The target, a PIN domain-containing protein from Pseudomonadota: MNEGPRLIVLDTNVVLDILHFDEALTRPLRTALETGILHGAVSEATFGEWTRVLTYPVFRLSPAHQAERSATYRAWCDFFTPPAVTGVARCRDRDDQKFLDLAAGLSIPLVSKDRAVLKLRRRRHPQPLIFSPLDACAWLAGGS

The starting design, an 82-residue minibinder: DLEEILEQLKEFAESEEGSSSPVQMLLNQLKKFLREQAEKAAKGASEEELKKEQKEYKKQMKKFMKEHKEDFKDFLELLEQQ

This is the structural model for those sequences.
Amino acid sequence: MNEGPRLIVLDTNVVLDILHFDEALTRPLRTALETGILHGAVSEATFGEWTRVLTYPVFRLSPAHQAERSATYRAWCDFFTPPAVTGVARCRDRDDQKFLDLAAGLSIPLVSKDRAVLKLRRRRHPQPLIFSPLDACAWLAGGS
Amino acid sequence: DLEEILEQLKEFAESEEGSSSPVQMLLNQLKKFLREQAEKAAKGASEEELKKEQKEYKKQMKKFMKEHKEDFKDFLELLEQQ
């Protein structure tokens, strides 16, 4: 019997889809986070990226809205110091490596929209397990 | 103008050079901005008000692209040629 929420690492673009762009494809993920069935796993570095991205002028978010979205995601997350790990898939985009490292260190899936990250699924038995948002929704529905 | 930039940004995002997180962020945000502009126009916002907002938004986009220049360098070159 599984006690407590399932954990997953979400890259920043997936979090934006859920909390800023309100993308229909990610709605099952949002519902799971809101109900506590799913928690986001973050480190100081990955959560820090979320809060920094919220300040980008192109998103046109007031300080109040920035704080609201930061608090919402914080409430959905558990914080971790990334465990040391070897054999982690390496991504050409250095900004994305912290998500891969965190997910691999915790032995939990990473959800990403980034083509360079998704390409790593071609590796035999990649570490971490990498989901597109669609894959993540199927994973939630199947309990697997 | 922004509609043209949207189409060019969509094409760039499909290329190898445009496959990065900042490119996706800007593409999705530009789509959102233009949708909101269309809604304002439908609710009676003046063309002068909309053009002023779009001019300011273009400045914000350019600043974002310069702050992420490694991700946008080929795209910025494309825009300069026009």

The site was largely helical. Binder helices 2 and 3 lay against a mostly nonpolar surface formed by target H20, F21 and Y56 to F59, with R60 at its edge. The end of binder helix 1 and the following loop met target R115, in a basic patch that included R92 and K119. Every structure and binding outcome described here was computed rather than measured.

## Variant 1: F64V

Binder F64, in helix 3, rested against target Y56 and V58. Replacing it with valine was predicted to weaken binding greatly, so the starting design remained the current lead. The variant could not be placed reliably on the target. Valine was probably too short to fill the space left by the ring.

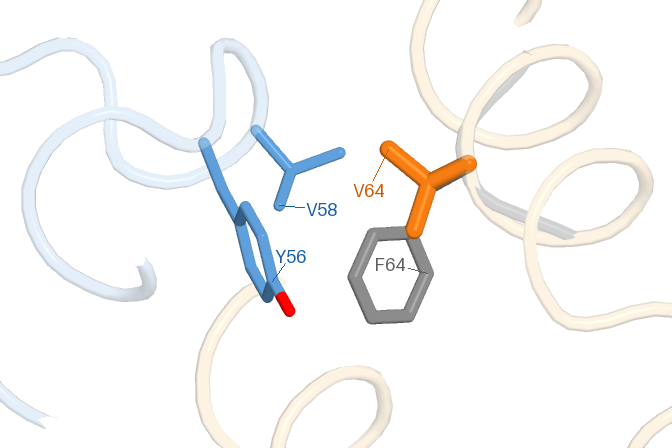
F64V laid onto the earlier pose, with the old side chain gray, the new one orange and target Y56 and V58 blue. Only one of the repeated predictions is pictured each time, with dashes for its possible hydrogen bonds; some don't hold up in repeat predictions, and the text doesn't count them.

## Variant 2: M25I/Q60E/F64L

Binder M25, in helix 2, touched target N13, L16, V53 and F59. In helix 3, Q60 met target P57, and F64 met Y56 and V58. The variant scored below the current lead. E60 formed a salt bridge with target R60, but I25 no longer reached V53, nor L64 V58. Lost nonpolar packing may have been responsible, though no edit could be singled out.

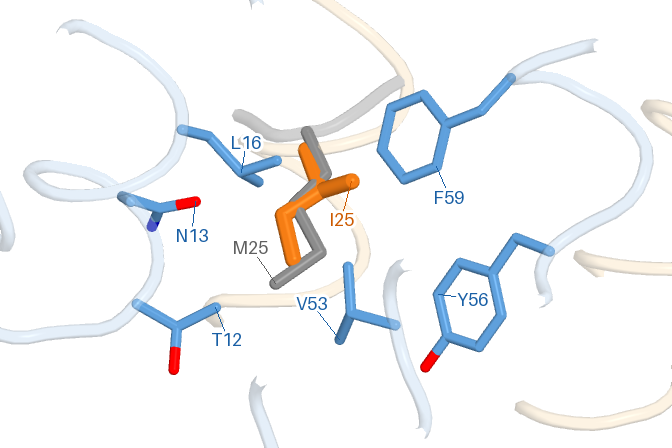
M25I among target T12, N13, L16, V53, Y56 and F59.

## Variant 3: Y57F

This edit removed the hydroxyl from binder Y57, which lay in helix 3 against target V58 and R60. The variant was predicted to bind more tightly and became the current lead. F57 kept both contacts, and binder Q60 now also reached target V58. A ring without a polar tip may have suited the surface around that valine better.

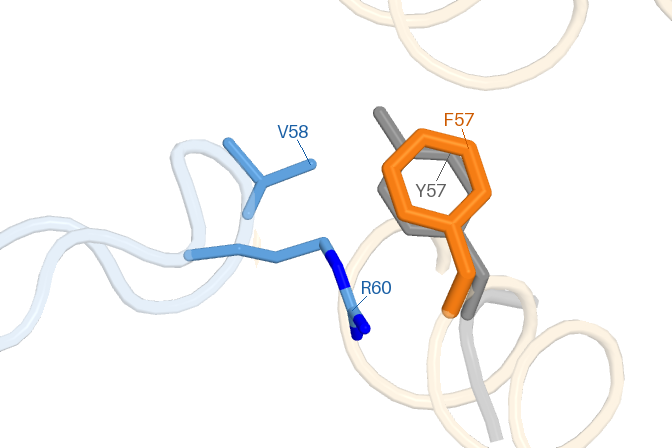
Y57F beside target V58 and R60.

## Variant 4: E16P

Binder E16, in the loop after helix 1, made no lasting contact with the target. With proline there, the design scored far below the current lead. P16 made none either, so contacts did not explain the loss. Proline restricts the backbone and may have distorted the loop.

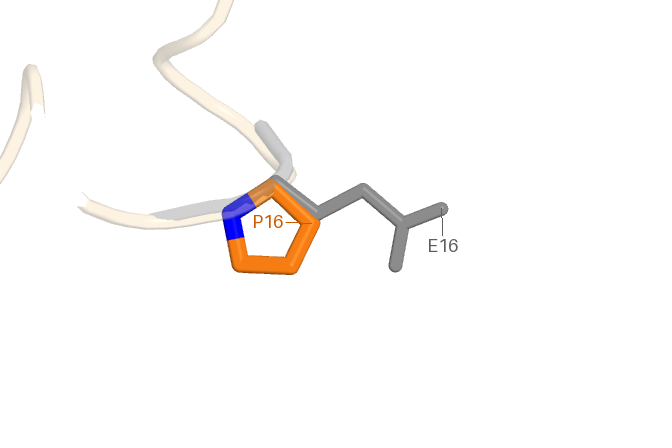
E16P, with the old binder laid onto the new pose and no target residue close enough to draw.

## Variant 5: E56R

This edit reversed the charge of binder E56, a helix 3 residue without a regular partner on the target. Predicted binding weakened sharply, and no dependable pose emerged. There was no lost E56 contact to blame, although repulsion from target R60 or from the binder's own lysine-rich helix was possible.

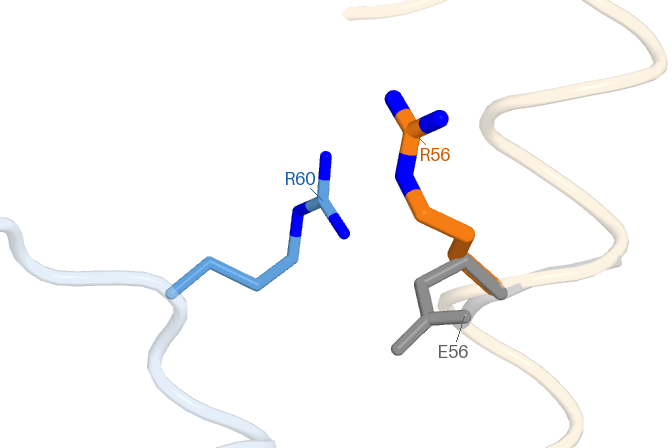
E56R laid onto the earlier pose, near target R60.

## Variant 6: Q29Y/F57L/K63L

Binder Q29, in helix 2, hydrogen-bonded to target H20 and the V58 backbone while touching F21, V58 and F59. In helix 3, F57 met target V58 and R60, and K63 grazed P57. The variant was predicted to bind far more weakly, and its placement was uncertain. Tyrosine may have fitted poorly where glutamine made two hydrogen bonds, but either leucine could also have contributed.

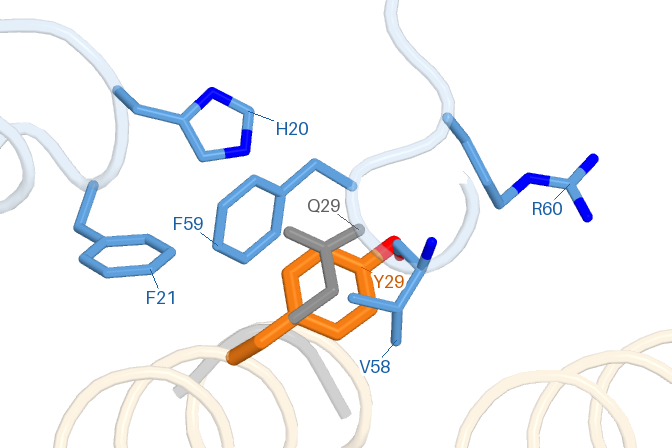
Q29Y with target H20, F21, V58, F59 and R60.

## Variant 7: K32F

Binder K32, in helix 2, leaned on target H20 and F21. Phenylalanine here was predicted to strengthen binding greatly, and K32F joined Y57F in the current lead. F32 touched the same pair, while binder Q24 gained contact with target N13. An aromatic ring probably complemented the two target rings better than a flexible, charged lysine did.

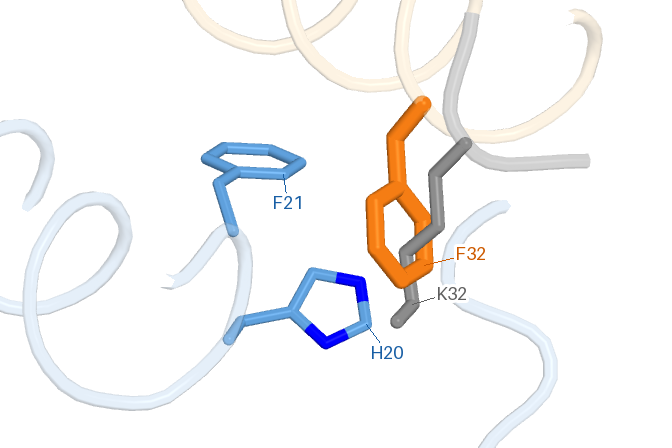
K32F against target H20 and F21.

## Variant 8: F32Y/R35L/F57Y

In binder helix 2, F32 touched target H20 and F21, and R35 hydrogen-bonded to the F21 backbone. Binder F57 lay against target V58 and R60. Together, the edits were predicted to weaken binding. Y32 lost target H20 and L35 had no partner, although Y57 added a hydrogen bond to the target V58 backbone. Undoing the favorable Y57F edit plausibly explained some of the decline.

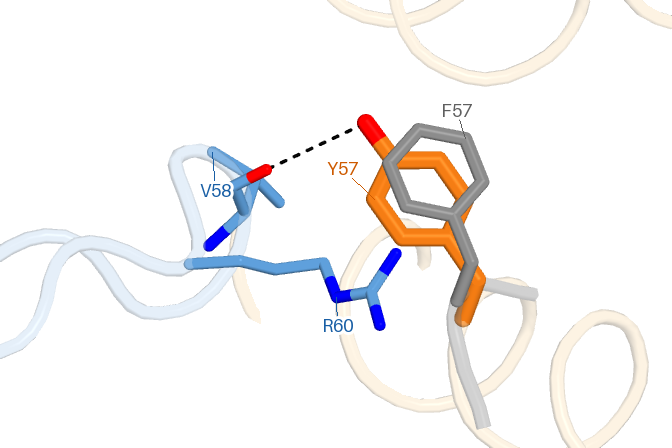
F57Y beside target V58 and R60.

## Variant 9: S19E

Binder loop residue S19 hydrogen-bonded to the backbone of target A116. Glutamate left predicted binding essentially unchanged, and the current lead stood. E19 kept that bond and added salt bridges to target R92, R115 and K119. The cost of stripping water from these charges may have offset their attraction.

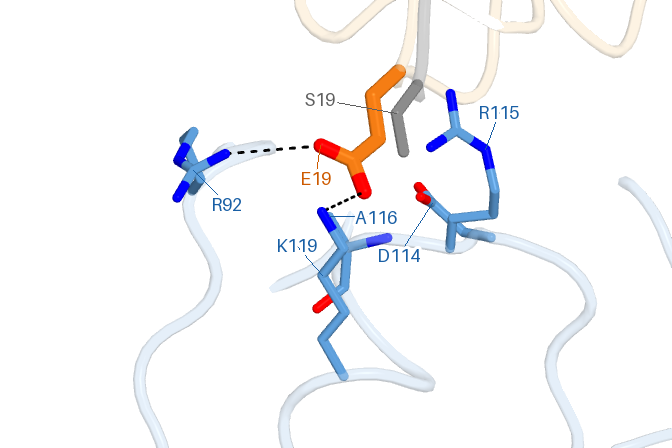
S19E with target R92, D114, R115, A116 and K119.

## Variant 10: E14M/E36R/Q60M

Binder E14, in helix 1, held target R115 through a salt bridge and a backbone hydrogen bond. E36, in helix 2, brushed target R60, and Q60 touched target P57, V58 and R60. The combination scored far below the current lead. The binder shifted, none of the new residues made steady contact, and binder F33 and F57 lost target R60. Removing two negative charges and adding a positive one near target arginines may have displaced it.

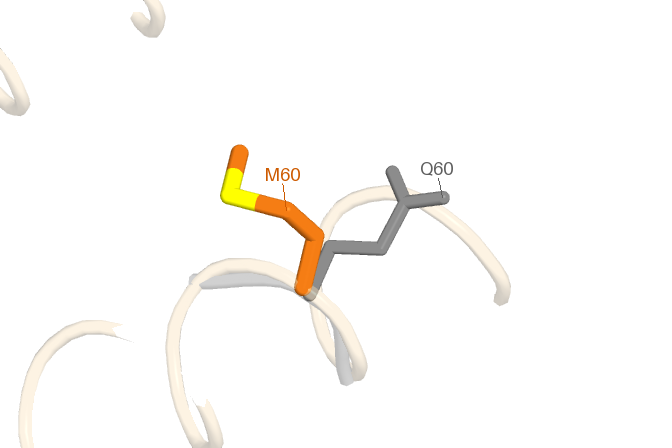
Q60M, with the old binder laid onto the new pose and no target residue near enough to show.

## Variant 11: Q60R

Arginine alone replaced binder Q60, which touched target P57, V58 and R60. This variant was predicted to bind much more weakly. The new side chain hydrogen-bonded to the target P57 backbone but sat close to target R60, which lost contact with binder F57. Repulsion between the two arginines was the likely cause.

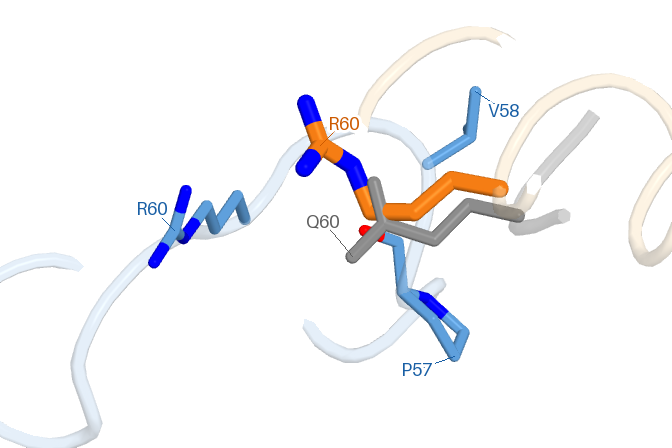
Q60R beside target P57, V58 and R60.

## Variant 12: S19E/Q24L/E67D

Binder S19 bonded to the target A116 backbone, Q24 in helix 2 touched target N13, and E67 in helix 3 had no consistent partner. The variant scored above the current lead, and all three edits were carried forward. E19 bridged to target R92, R115 and K119, L24 reached target K113 as well as N13, and D67 stayed out of contact. Because S19E alone had been neutral, added packing by leucine was a plausible explanation, though Q24L was never tested separately.

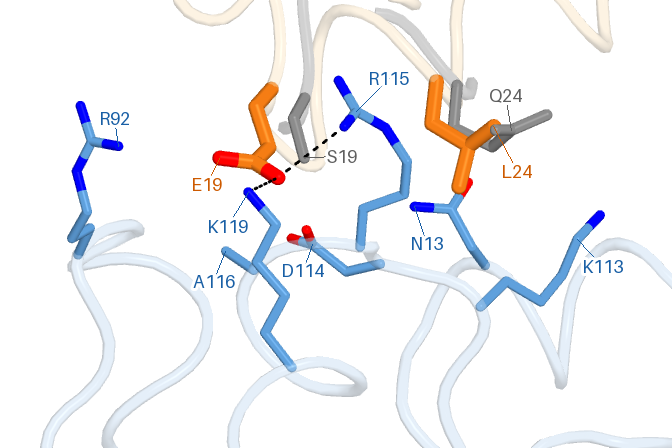
S19E and Q24L with target residues including N13, R92, K113, R115 and K119.

## Variant 13: Q60E

Binder Q60 now hydrogen-bonded to target R60, besides lying against it, P57 and V58. With glutamate there, the design scored level with the current lead and was not adopted. E60 preserved the packing and exchanged the hydrogen bond for a salt bridge, apparently an even trade.

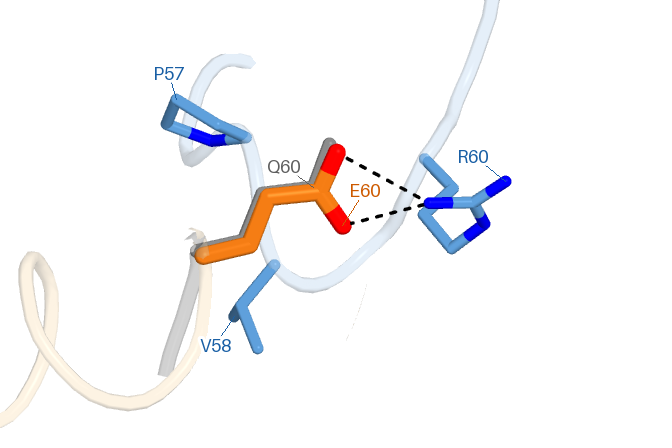
Q60E beside target P57, V58 and R60.

## Variant 14: F32Y

This edit added a hydroxyl to binder F32, the ring against target H20 and F21. Predicted binding hardly moved, and phenylalanine stayed. Y32 retained both contacts, suggesting that either ring could serve and that this edit alone was unlikely to explain variant 8.

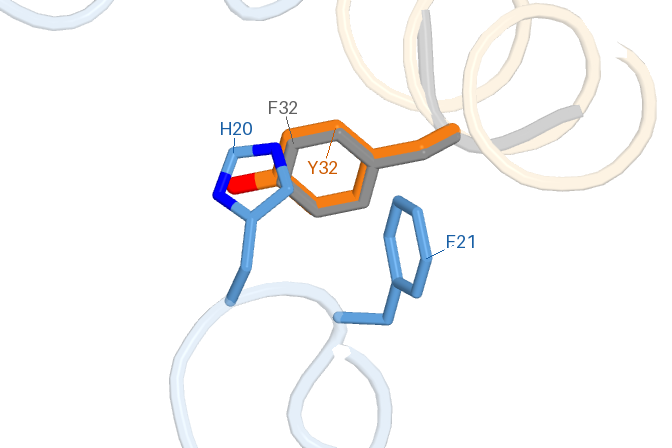
F32Y against target H20 and F21.

## Variant 15: Q60L

Leucine replaced binder Q60, which touched target P57 and V58 and hydrogen-bonded to R60. The variant was predicted to bind about as tightly as the current lead, which was retained. L60 kept the packing without the hydrogen bond, while binder E36 gained a salt bridge to target R60, perhaps compensating.

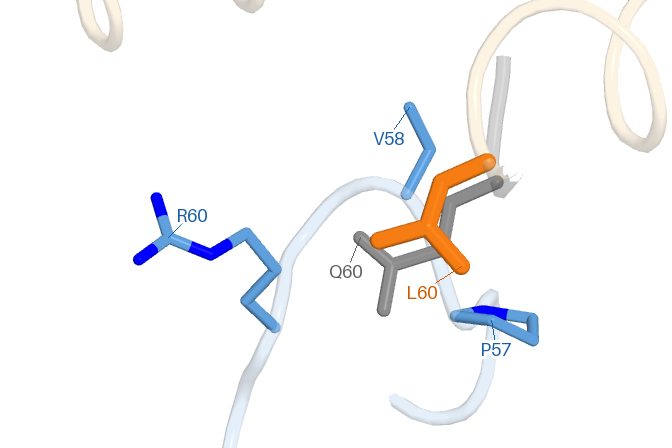
Q60L beside target P57, V58 and R60.

## Variant 16: E19T

Binder E19 formed salt bridges with target R92, R115 and K119. Threonine made no appreciable difference to predicted binding and was not kept. T19 hydrogen-bonded to target R115, and binder E16 took up a salt bridge with K119. As in variant 9, a charge at position 19 appeared dispensable.

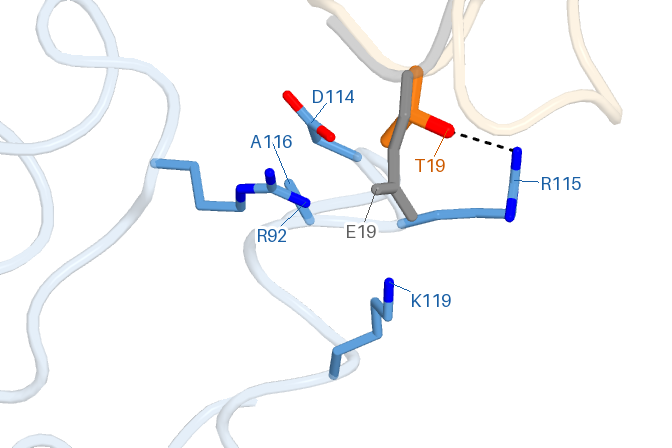
E19T with target R92, D114, R115, A116 and K119.

## Variant 17: E11A/S15T/N28G

Binder E11, in helix 1, had no stable target contact. The backbone of loop residue S15 bonded to target R115, and N28 in helix 2 touched target F21. The variant roughly matched the current lead in the predictions and was set aside. G28 only grazed F21, and binder positions 13 and 15 lost their bonds to R115. New contacts, including a salt bridge from binder E14 to R115, may have balanced those losses.

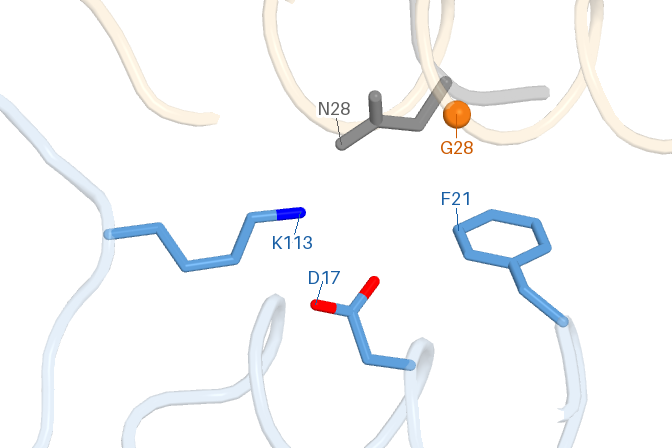
N28G with target D17, F21 and K113.

## Variant 18: R35E

This edit reversed the charge of binder R35, which hydrogen-bonded to the target F21 backbone. Predicted binding was about the same, so arginine remained. E35 made no lasting contact, implying that the bond had contributed little.

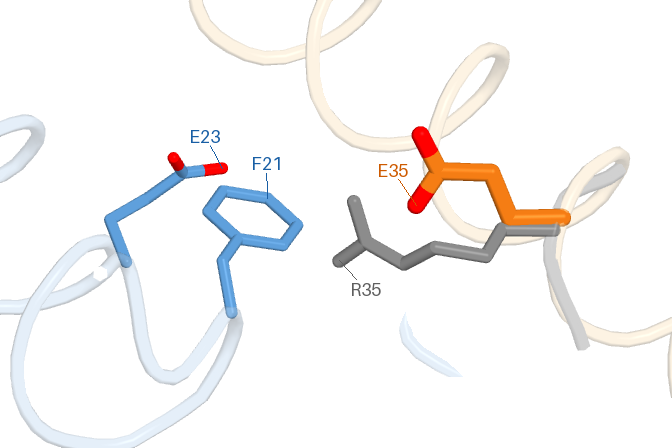
R35E near target F21 and E23.

## The final design and the target's preferences

The best design was variant 12, carrying S19E/Q24L/K32F/Y57F/E67D. Its interface was modelled with confidence, and it was predicted to bind far more tightly than the starting design.

Its sequence: DLEEILEQLKEFAESEEGESSPVLMLLNQLKFFLREQAEKAAKGASEEELKKEQKEFKKQMKKFMKDHKEDFKDFLELLEQQ

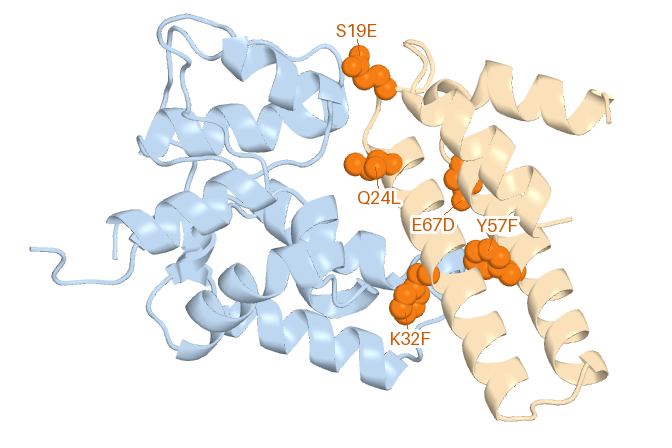
The final complex, with the target pale blue, the binder pale orange and side chains that differ from the start as orange spheres.

The predictions favored aromatic binder residues against the target's nonpolar surface: phenylalanine or tyrosine at 32 for target H20 and F21, phenylalanine at 57 for V58 and R60, and phenylalanine at 64 for Y56 and V58. Nonpolar L24 and M25 and hydrogen-bonding Q29 also seemed worth keeping in the binder, although these positions were edited only in combination.

Binder position 60 accepted glutamine, glutamate or leucine, and salt bridges from position 19 brought no clear gain alone. The predictions argued against a positive charge at binder 56 or 60, near target R60, against proline at loop position 16, and against shrinking F64 to valine.